Researcher: The target is large ribosomal subunit protein uL23 from Xylella fastidiosa: MNSSCEKIFGVLRSPRVSEKSSRLQEISNVYVFEVSSDATKIDVKNAVERLFDVKVGVVRVLNVKGKSKSFRNRGGSRSGWRKAYVRLIDGQSIDVASSV

The starting minibinder has 76 residues: PGPAERLMRRIRREGLREAERLLKQGKEEEAEEAFLKAKAKMMIVAINEFDYEGFKRVFAMLERRFRRLKEEAARQ

Predicted structure:
């Protein structure tokens, strides 16, 4: 019955590693996440702000196509996944290595 | 292990430490948040460093140890 917190935490899923997503983080302070298929811009913003204690400036979401059709397409194949680009406000960053 | 995996292991240790502390206080929901924060930080590292295989190894252990911590807390 816990409402918004559990839903927010379910929004961020697993990483999808690619060269494009890494470059976006380095160039423009944009972080890329795989999110649930139901995630909205607001859901993603709240999840990132709550989980990382940062301020989010812009969130863009889009659906990424699943596998090409060139192969057996039956039973359990995912239709794709939802990607979120999260840009933090200037001066903000997600601190993944803080134990100074 | 490489630098990315070492960083993800540090994130795992810190996240598990916080989750354990919260579970001992009976704060299961906050412990879940600590687990999810650790997962999300590892995702960022894996993306930045192109180390999905390292993520899989480190996250599997994070998940297993967090489950064990919850089981231990439930027996108190």
């Amino acid at each position: 019955m816990n409402s918004s917190c559990e839903k927010i935490f379910g929004v961020l899923r697993s990483p999808r590693v690619s060269e494009k997503s890494s470059r976006l983080q380095e160039i423009s302070n944009v972080y890329v996440f795989e999110v649930s298929s139901d995630a909205t811009k607001i859901d993603v913003k709240n999840a990132v702000e709550r989980l990382f204690d940062v301020k989010v400036g812009v969130v863009r979401v889009l659906n990424v196509k699943g596998k090409s059709k060139s192969f057996r397409n039956r039973g359990g194949s995912r239709s794709g996944w939802r990607k979120a680009y999260v840009r933090l406000i200037d001066g903000q960053s997600i601190d993944v290595a803080s134990s100074v | 292990p490489g630098p990315a995996e070492r960083l993800m292991r540090r994130i795992r240790r810190e996240g598990l430490r916080e989750a354990e502390r919260l579970l001992k206080q009976g704060k299961e929901e906050e412990a879940e948040e600590a687990f999810l924060k650790a997962k999300a930080k590892m995702m960022i590292v894996a993306i930045n460093e192109f180390d999905y295989e390292g993520f899989k190894r480190v996250f599997a252990m994070l998940e297993r140890r967090f489950r064990r911590l919850k089981e231990e807390a439930a027996r108190q």

What does the site look like?

Modeller: The target offers hydrophobic side chains from its helices (C5, I8, F9, L51, F52), strands (P15, F33) and loops (V17, I94, V96), along with charged residues such as E6, E34 and R50. All the structures and binding effects we discuss are computed, and none is measured.

Researcher: What does I44V do in the binder's second helix?

Modeller: It is predicted to be tolerated, with no gain, so the start remains the parent sequence, the best design so far. Valine keeps isoleucine's branching with one carbon fewer. Neither design can be placed reliably on the target, leaving no contacts to compare.

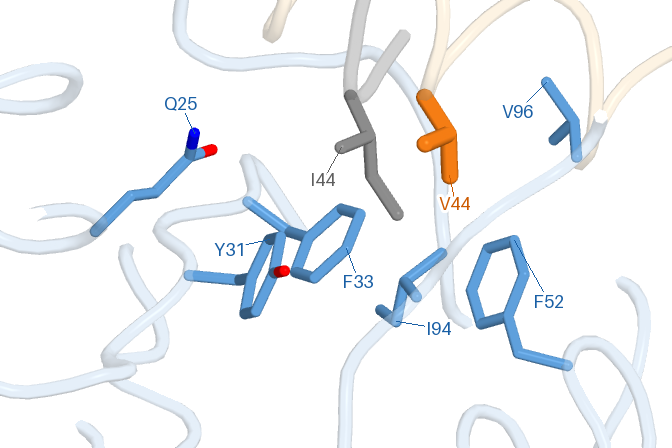
I44V is shown near target Y31, F52, I94 and V96, with the old side chain gray, the new one orange and target residues blue. Dashes in these pictures mark polar contacts in a single prediction; the description keeps to bonds found in a majority of the models.

Researcher: And I11F, in the first helix?

Modeller: Predicted binding is essentially unchanged, and I11 stays. The larger, aromatic side chain leaves the binder's placement unresolved.

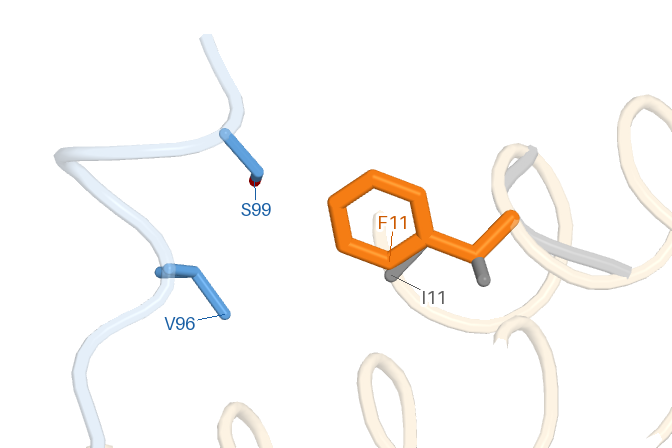
I11F is shown near target V96 and S99, with the old binder laid onto the new pose.

Researcher: What about N48R, in the second helix?

Modeller: This substitution is predicted to boost binding. The binder now takes a defined position, with R48 lying against target Q25 and hydrogen bonding to target Y31 and the backbone of I94. Arginine's reach and multiple donor groups may engage partners too distant for asparagine. This mutant becomes the parent sequence.

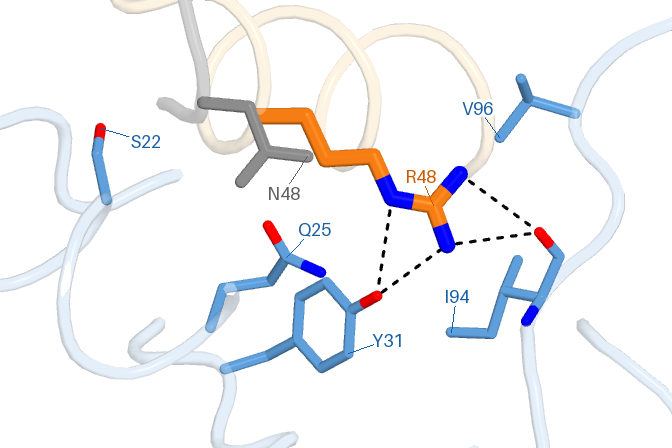
N48R is shown with target Q25, Y31 and I94.

Researcher: How does F35A+K39L+Y52S fare, across the second and third helices?

Modeller: It is predicted to be highly advantageous, and all three substitutions are carried forward. Binder K39 hydrogen bonds to the backbone of target R13, whereas L39 nestles against target F9 and L51, natural partners for leucine. Binder F35 has no stable contact, and A35 just grazes target F9. Binder Y52 rests on target P15 and V17, which S52 only brushes.

The binder also shifts: its E32 meets target C5, and its L36 and M43 meet target L51, while its K41 leaves target V96 and its M43 leaves target R13 and S14. Better hydrophobic seating is a plausible cause, but no single substitution can be credited.

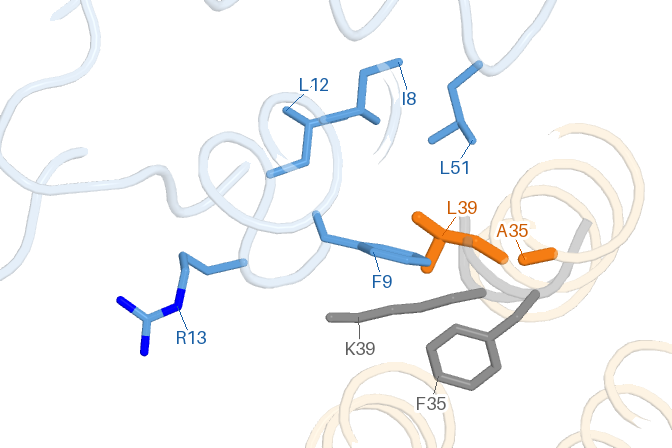
K39L+F35A is shown with target F9, R13 and L51.

Researcher: What happens with E63K, in the third helix?

Modeller: A boost in binding is predicted, and K63 joins the parent sequence. Both side chains lie against target F9, but binder R67 gains a salt bridge to target E6 and binder F59 reaches target R13, while some second-helix contacts lapse. Removing a negative charge one turn from R67 may free that arginine to pair with the target.

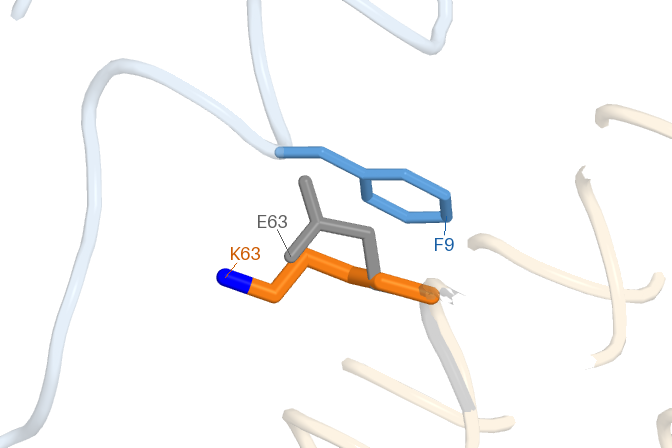
E63K is shown beside target F9.

Researcher: And A35K, in the second helix?

Modeller: It is predicted to be severely damaging, so A35 stays. Alanine only skims target F9, yet with lysine the binder has no reliable placement. A long, charged side chain may fit badly beside that ring. A light contact need not mean spare room.

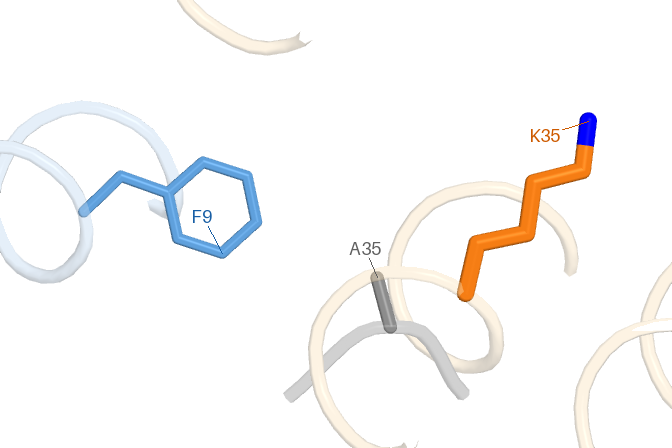
A35K is shown near target F9, with the mutant laid onto the parent's pose.

Researcher: What does S52M do in the third helix?

Modeller: The prediction is neutral, and S52 is retained. Serine brushes target S14, P15 and V17, while methionine sits firmly against target P15, R16 and V17. The contacts do not explain why this fuller packing brings no benefit.

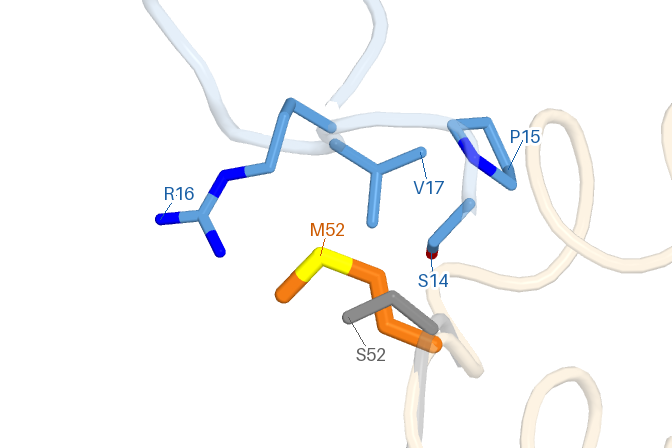
S52M is shown with target S14, P15, R16 and V17.

Researcher: How about A40I+I47Y+R67H?

Modeller: This mutant is predicted to diminish binding sharply and is dropped. In the parent sequence, A40 lies against target L51 and F52, I47 against target P15, and R67 pairs with target E6. The mutant has no dependable pose. Added bulk on the second helix could crowd the interface, and the shorter, mostly neutral histidine is a poor salt-bridge partner, but these effects cannot be separated.

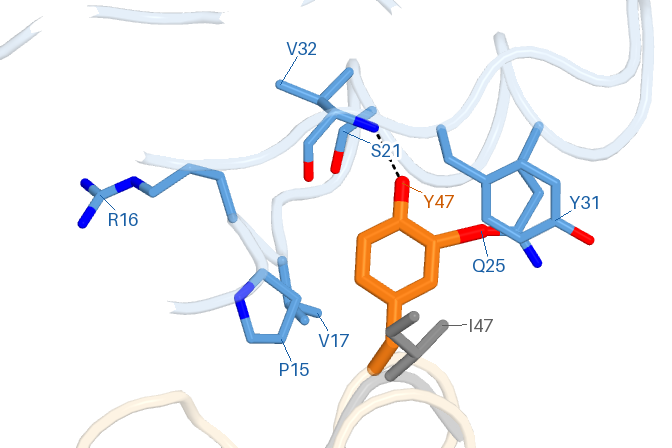
I47Y is shown with target P15, V17, Q25 and Y31.

Researcher: And F50L, in the loop after the second helix?

Modeller: It is predicted to be tolerated, without displacing the parent sequence. Leucine covers target V17 and S18 as phenylalanine does, suggesting that the ring is dispensable. The salt bridge from binder R67 to target E6 disappears at no evident cost.

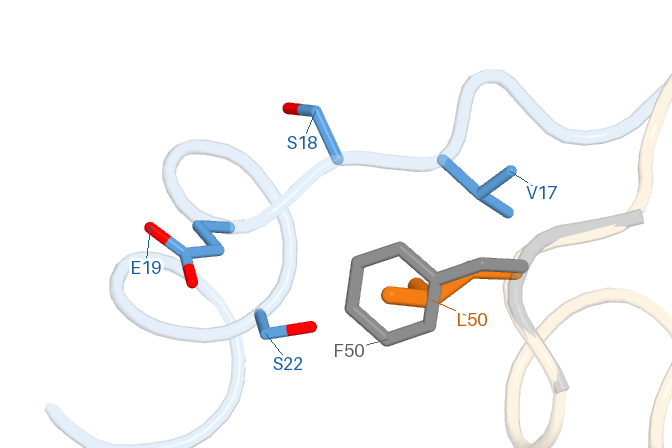
F50L is shown near target V17 and S18.

Researcher: What comes of L7E+A40R+M43I?

Modeller: Predicted binding holds level, so the parent sequence stands. In the first helix, L7E gives up a faint contact with target V100. Binder R40 keeps alanine's partners, target L51 and F52, and adds a hydrogen bond to the L51 backbone. Binder I43 retains target P15 and F52 but loses F33. Arginine's flexible stem may lie along the hydrophobic patch while its tip finds a polar partner.

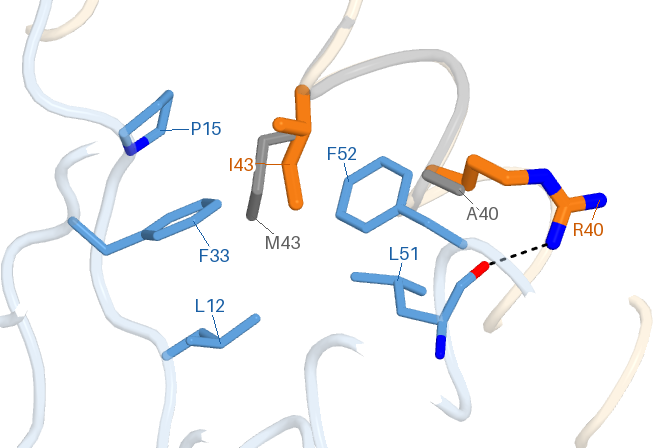
M43I+A40R is shown with target P15, F33, L51 and F52.

Researcher: And K24R+I44L+I47M?

Modeller: These are predicted to be tolerated together, though none is adopted. Binder position 24, in the first helix, has no lasting contact either way. I44L trades target I94 for F52 while keeping V96, and I47M extends from target P15 to V17, F33 and V96. This stretch of the second helix seems to accept various hydrophobic side chains of similar size.

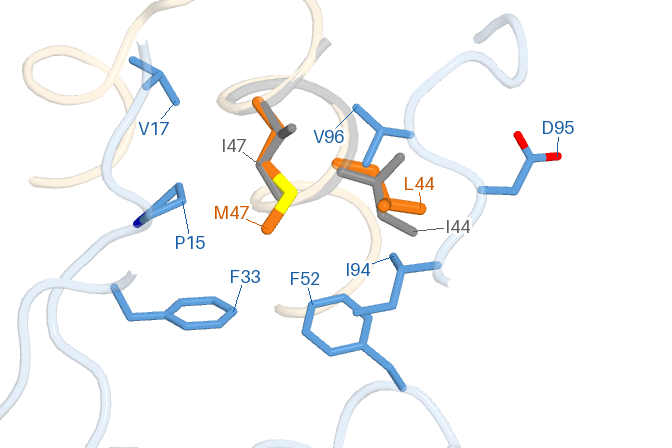
I47M+I44L is shown with target P15, F33, F52 and V96.

Researcher: What does A40L do alone?

Modeller: It is predicted to diminish binding greatly, and A40 stays. Alanine tucks against target L51 and F52, whereas the leucine mutant cannot be positioned with confidence. Size alone seems an incomplete explanation, since arginine is accommodated, albeit alongside other substitutions. Branching near the backbone, shared by leucine and isoleucine, may be what fits poorly.

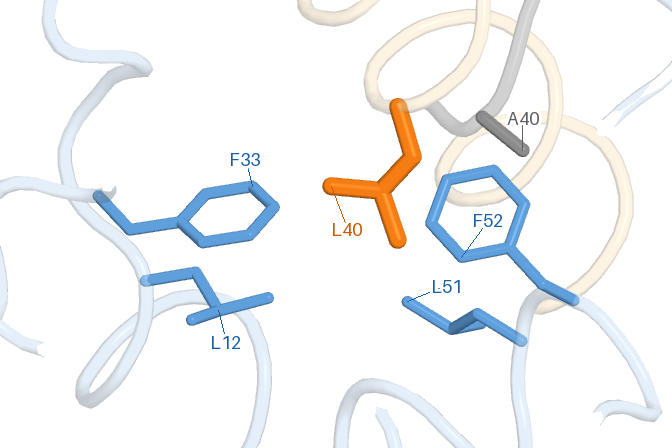
A40L is shown with target L12, F33, L51 and F52.

Researcher: How does E33D+L36M+R48M fare, all in the second helix?

Modeller: The combination is predicted to be damaging and is not kept. The shorter D33 loses the salt bridge to target R50, and M48 cannot supply arginine's hydrogen bond, which in the parent sequence goes to the backbone of target V96. Binder M36 keeps target C5, I8 and L51, exchanging R50 for F9. The lost polar links are the likelier cause, though neither is isolated.

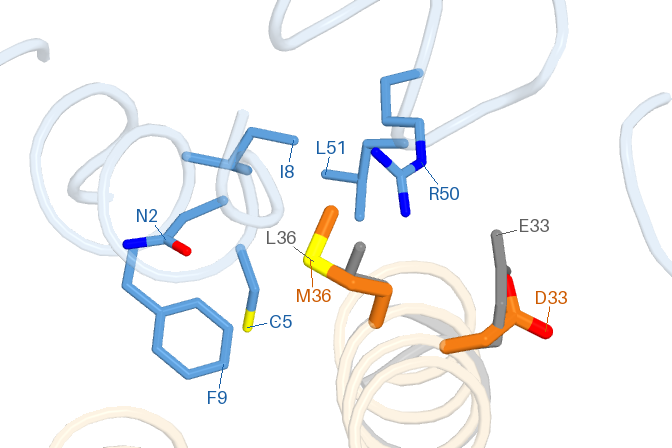
L36M+E33D is shown with target C5, I8, R50 and L51.

Researcher: What about L36S+A40K+A46M, in the same helix?

Modeller: Diminished binding is predicted, leaving the parent sequence in place. Binder L36 fits against target C5, I8, R50 and L51, while the small, polar serine hardly reaches that patch. Binder K40 still meets target L51 and F52, and A46M adds target V17 to its contact with P15. Losing the leucine's packing may be the main cost, but the salt bridge from binder E33 to target R50 also goes.

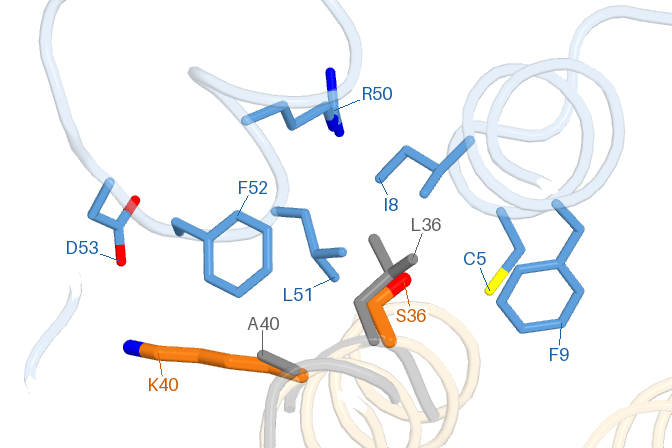
L36S+A40K is shown with target C5, I8, L51 and F52.

Researcher: And I47L?

Modeller: It is predicted to be tolerated, with no advantage, so I47 remains. Leucine preserves the contact with target P15 and adds V96, consistent with a position that accepts medium-sized hydrophobic residues.

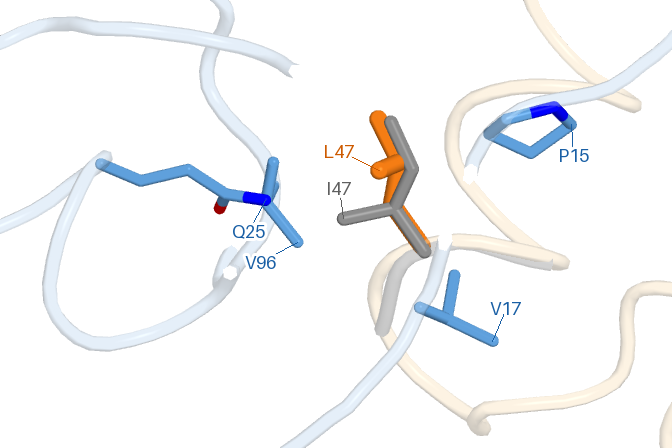
I47L is shown near target P15, V17 and V96.

Researcher: What happens with A35Y+S52F+R67K?

Modeller: This mutant is predicted to be strongly damaging and is set aside. The rings make fuller contact than the small residues they replace, Y35 with target C5 and F9, and F52 with target P15, R16 and V17. However, K67 loses target E6, binder F59 leaves target R13, binder F66 leaves target C5, and binder K56 approaches the like-charged target R16. The added bulk may unseat the third helix, although the blame cannot be assigned to one substitution.

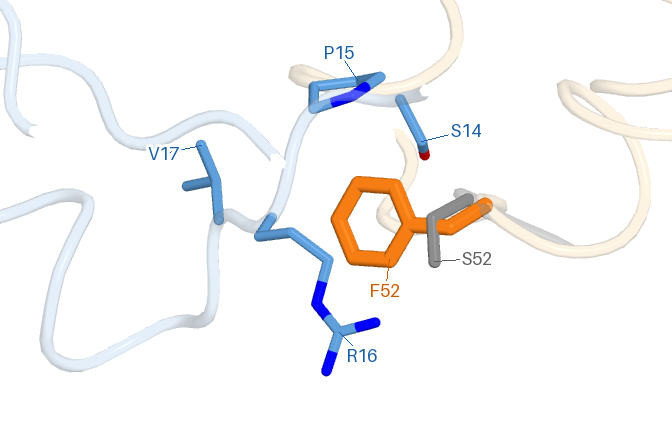
S52F is shown with target S14, P15, R16 and V17.

Researcher: And A4S, in the first helix?

Modeller: No appreciable change in binding is predicted, and A4 stays. Neither residue makes a persistent contact with the target, which probably explains the indifference.

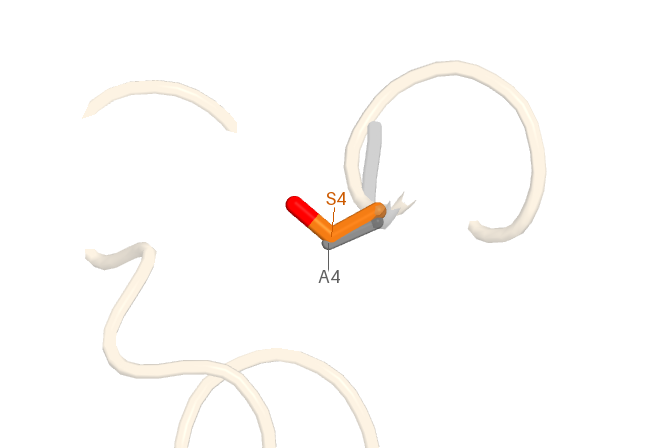
A4S is shown with no target residue close enough to draw.

Researcher: Which design ranks highest overall?

Modeller: The one carrying F35A+K39L+N48R+Y52S+E63K, which has a confidently modelled interface and is predicted to bind far better than the start: PGPAERLMRRIRREGLREAERLLKQGKEEEAEEAALKALAKMMIVAIREFDSEGFKRVFAMLKRRFRRLKEEAARQ

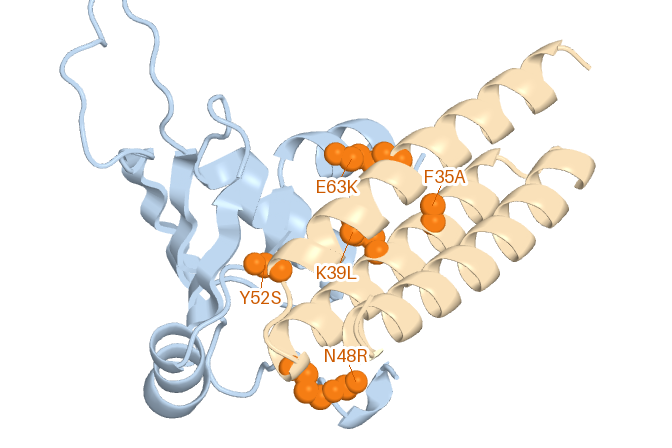
The whole complex is shown with the target pale blue, the binder pale orange and side chains that differ from the start as orange spheres.

Researcher: What does this target want from a binder?

Modeller: The predictions favor a hydrophobic face on the second helix: binder L36 and L39 on the patch around target C5, F9 and L51, and medium-sized nonpolar residues at binder 43, 44 and 47 around target P15, F52 and V96. The binder's loop position 50 takes phenylalanine or leucine. Its F55, F59 and F66 extend the face onto the third helix, though no mutant tests them.

Around that core, the favored design has R48 hydrogen bonding to the target backbone, and lysine rather than glutamate at binder 63. Binder E33, K56 and R67 pair with target R50, E34 and E6 respectively, although the E6 bridge can lapse without a predicted penalty.

The predictions also favor alanine at binder 35 and 40. They argue against lysine, and perhaps aromatic rings, at 35, against leucine and perhaps isoleucine at 40, and more tentatively against serine at 36 or removing the polar links at 33 and 48. Extra contacts alone, as with methionine at binder 52, do not ensure better predicted binding.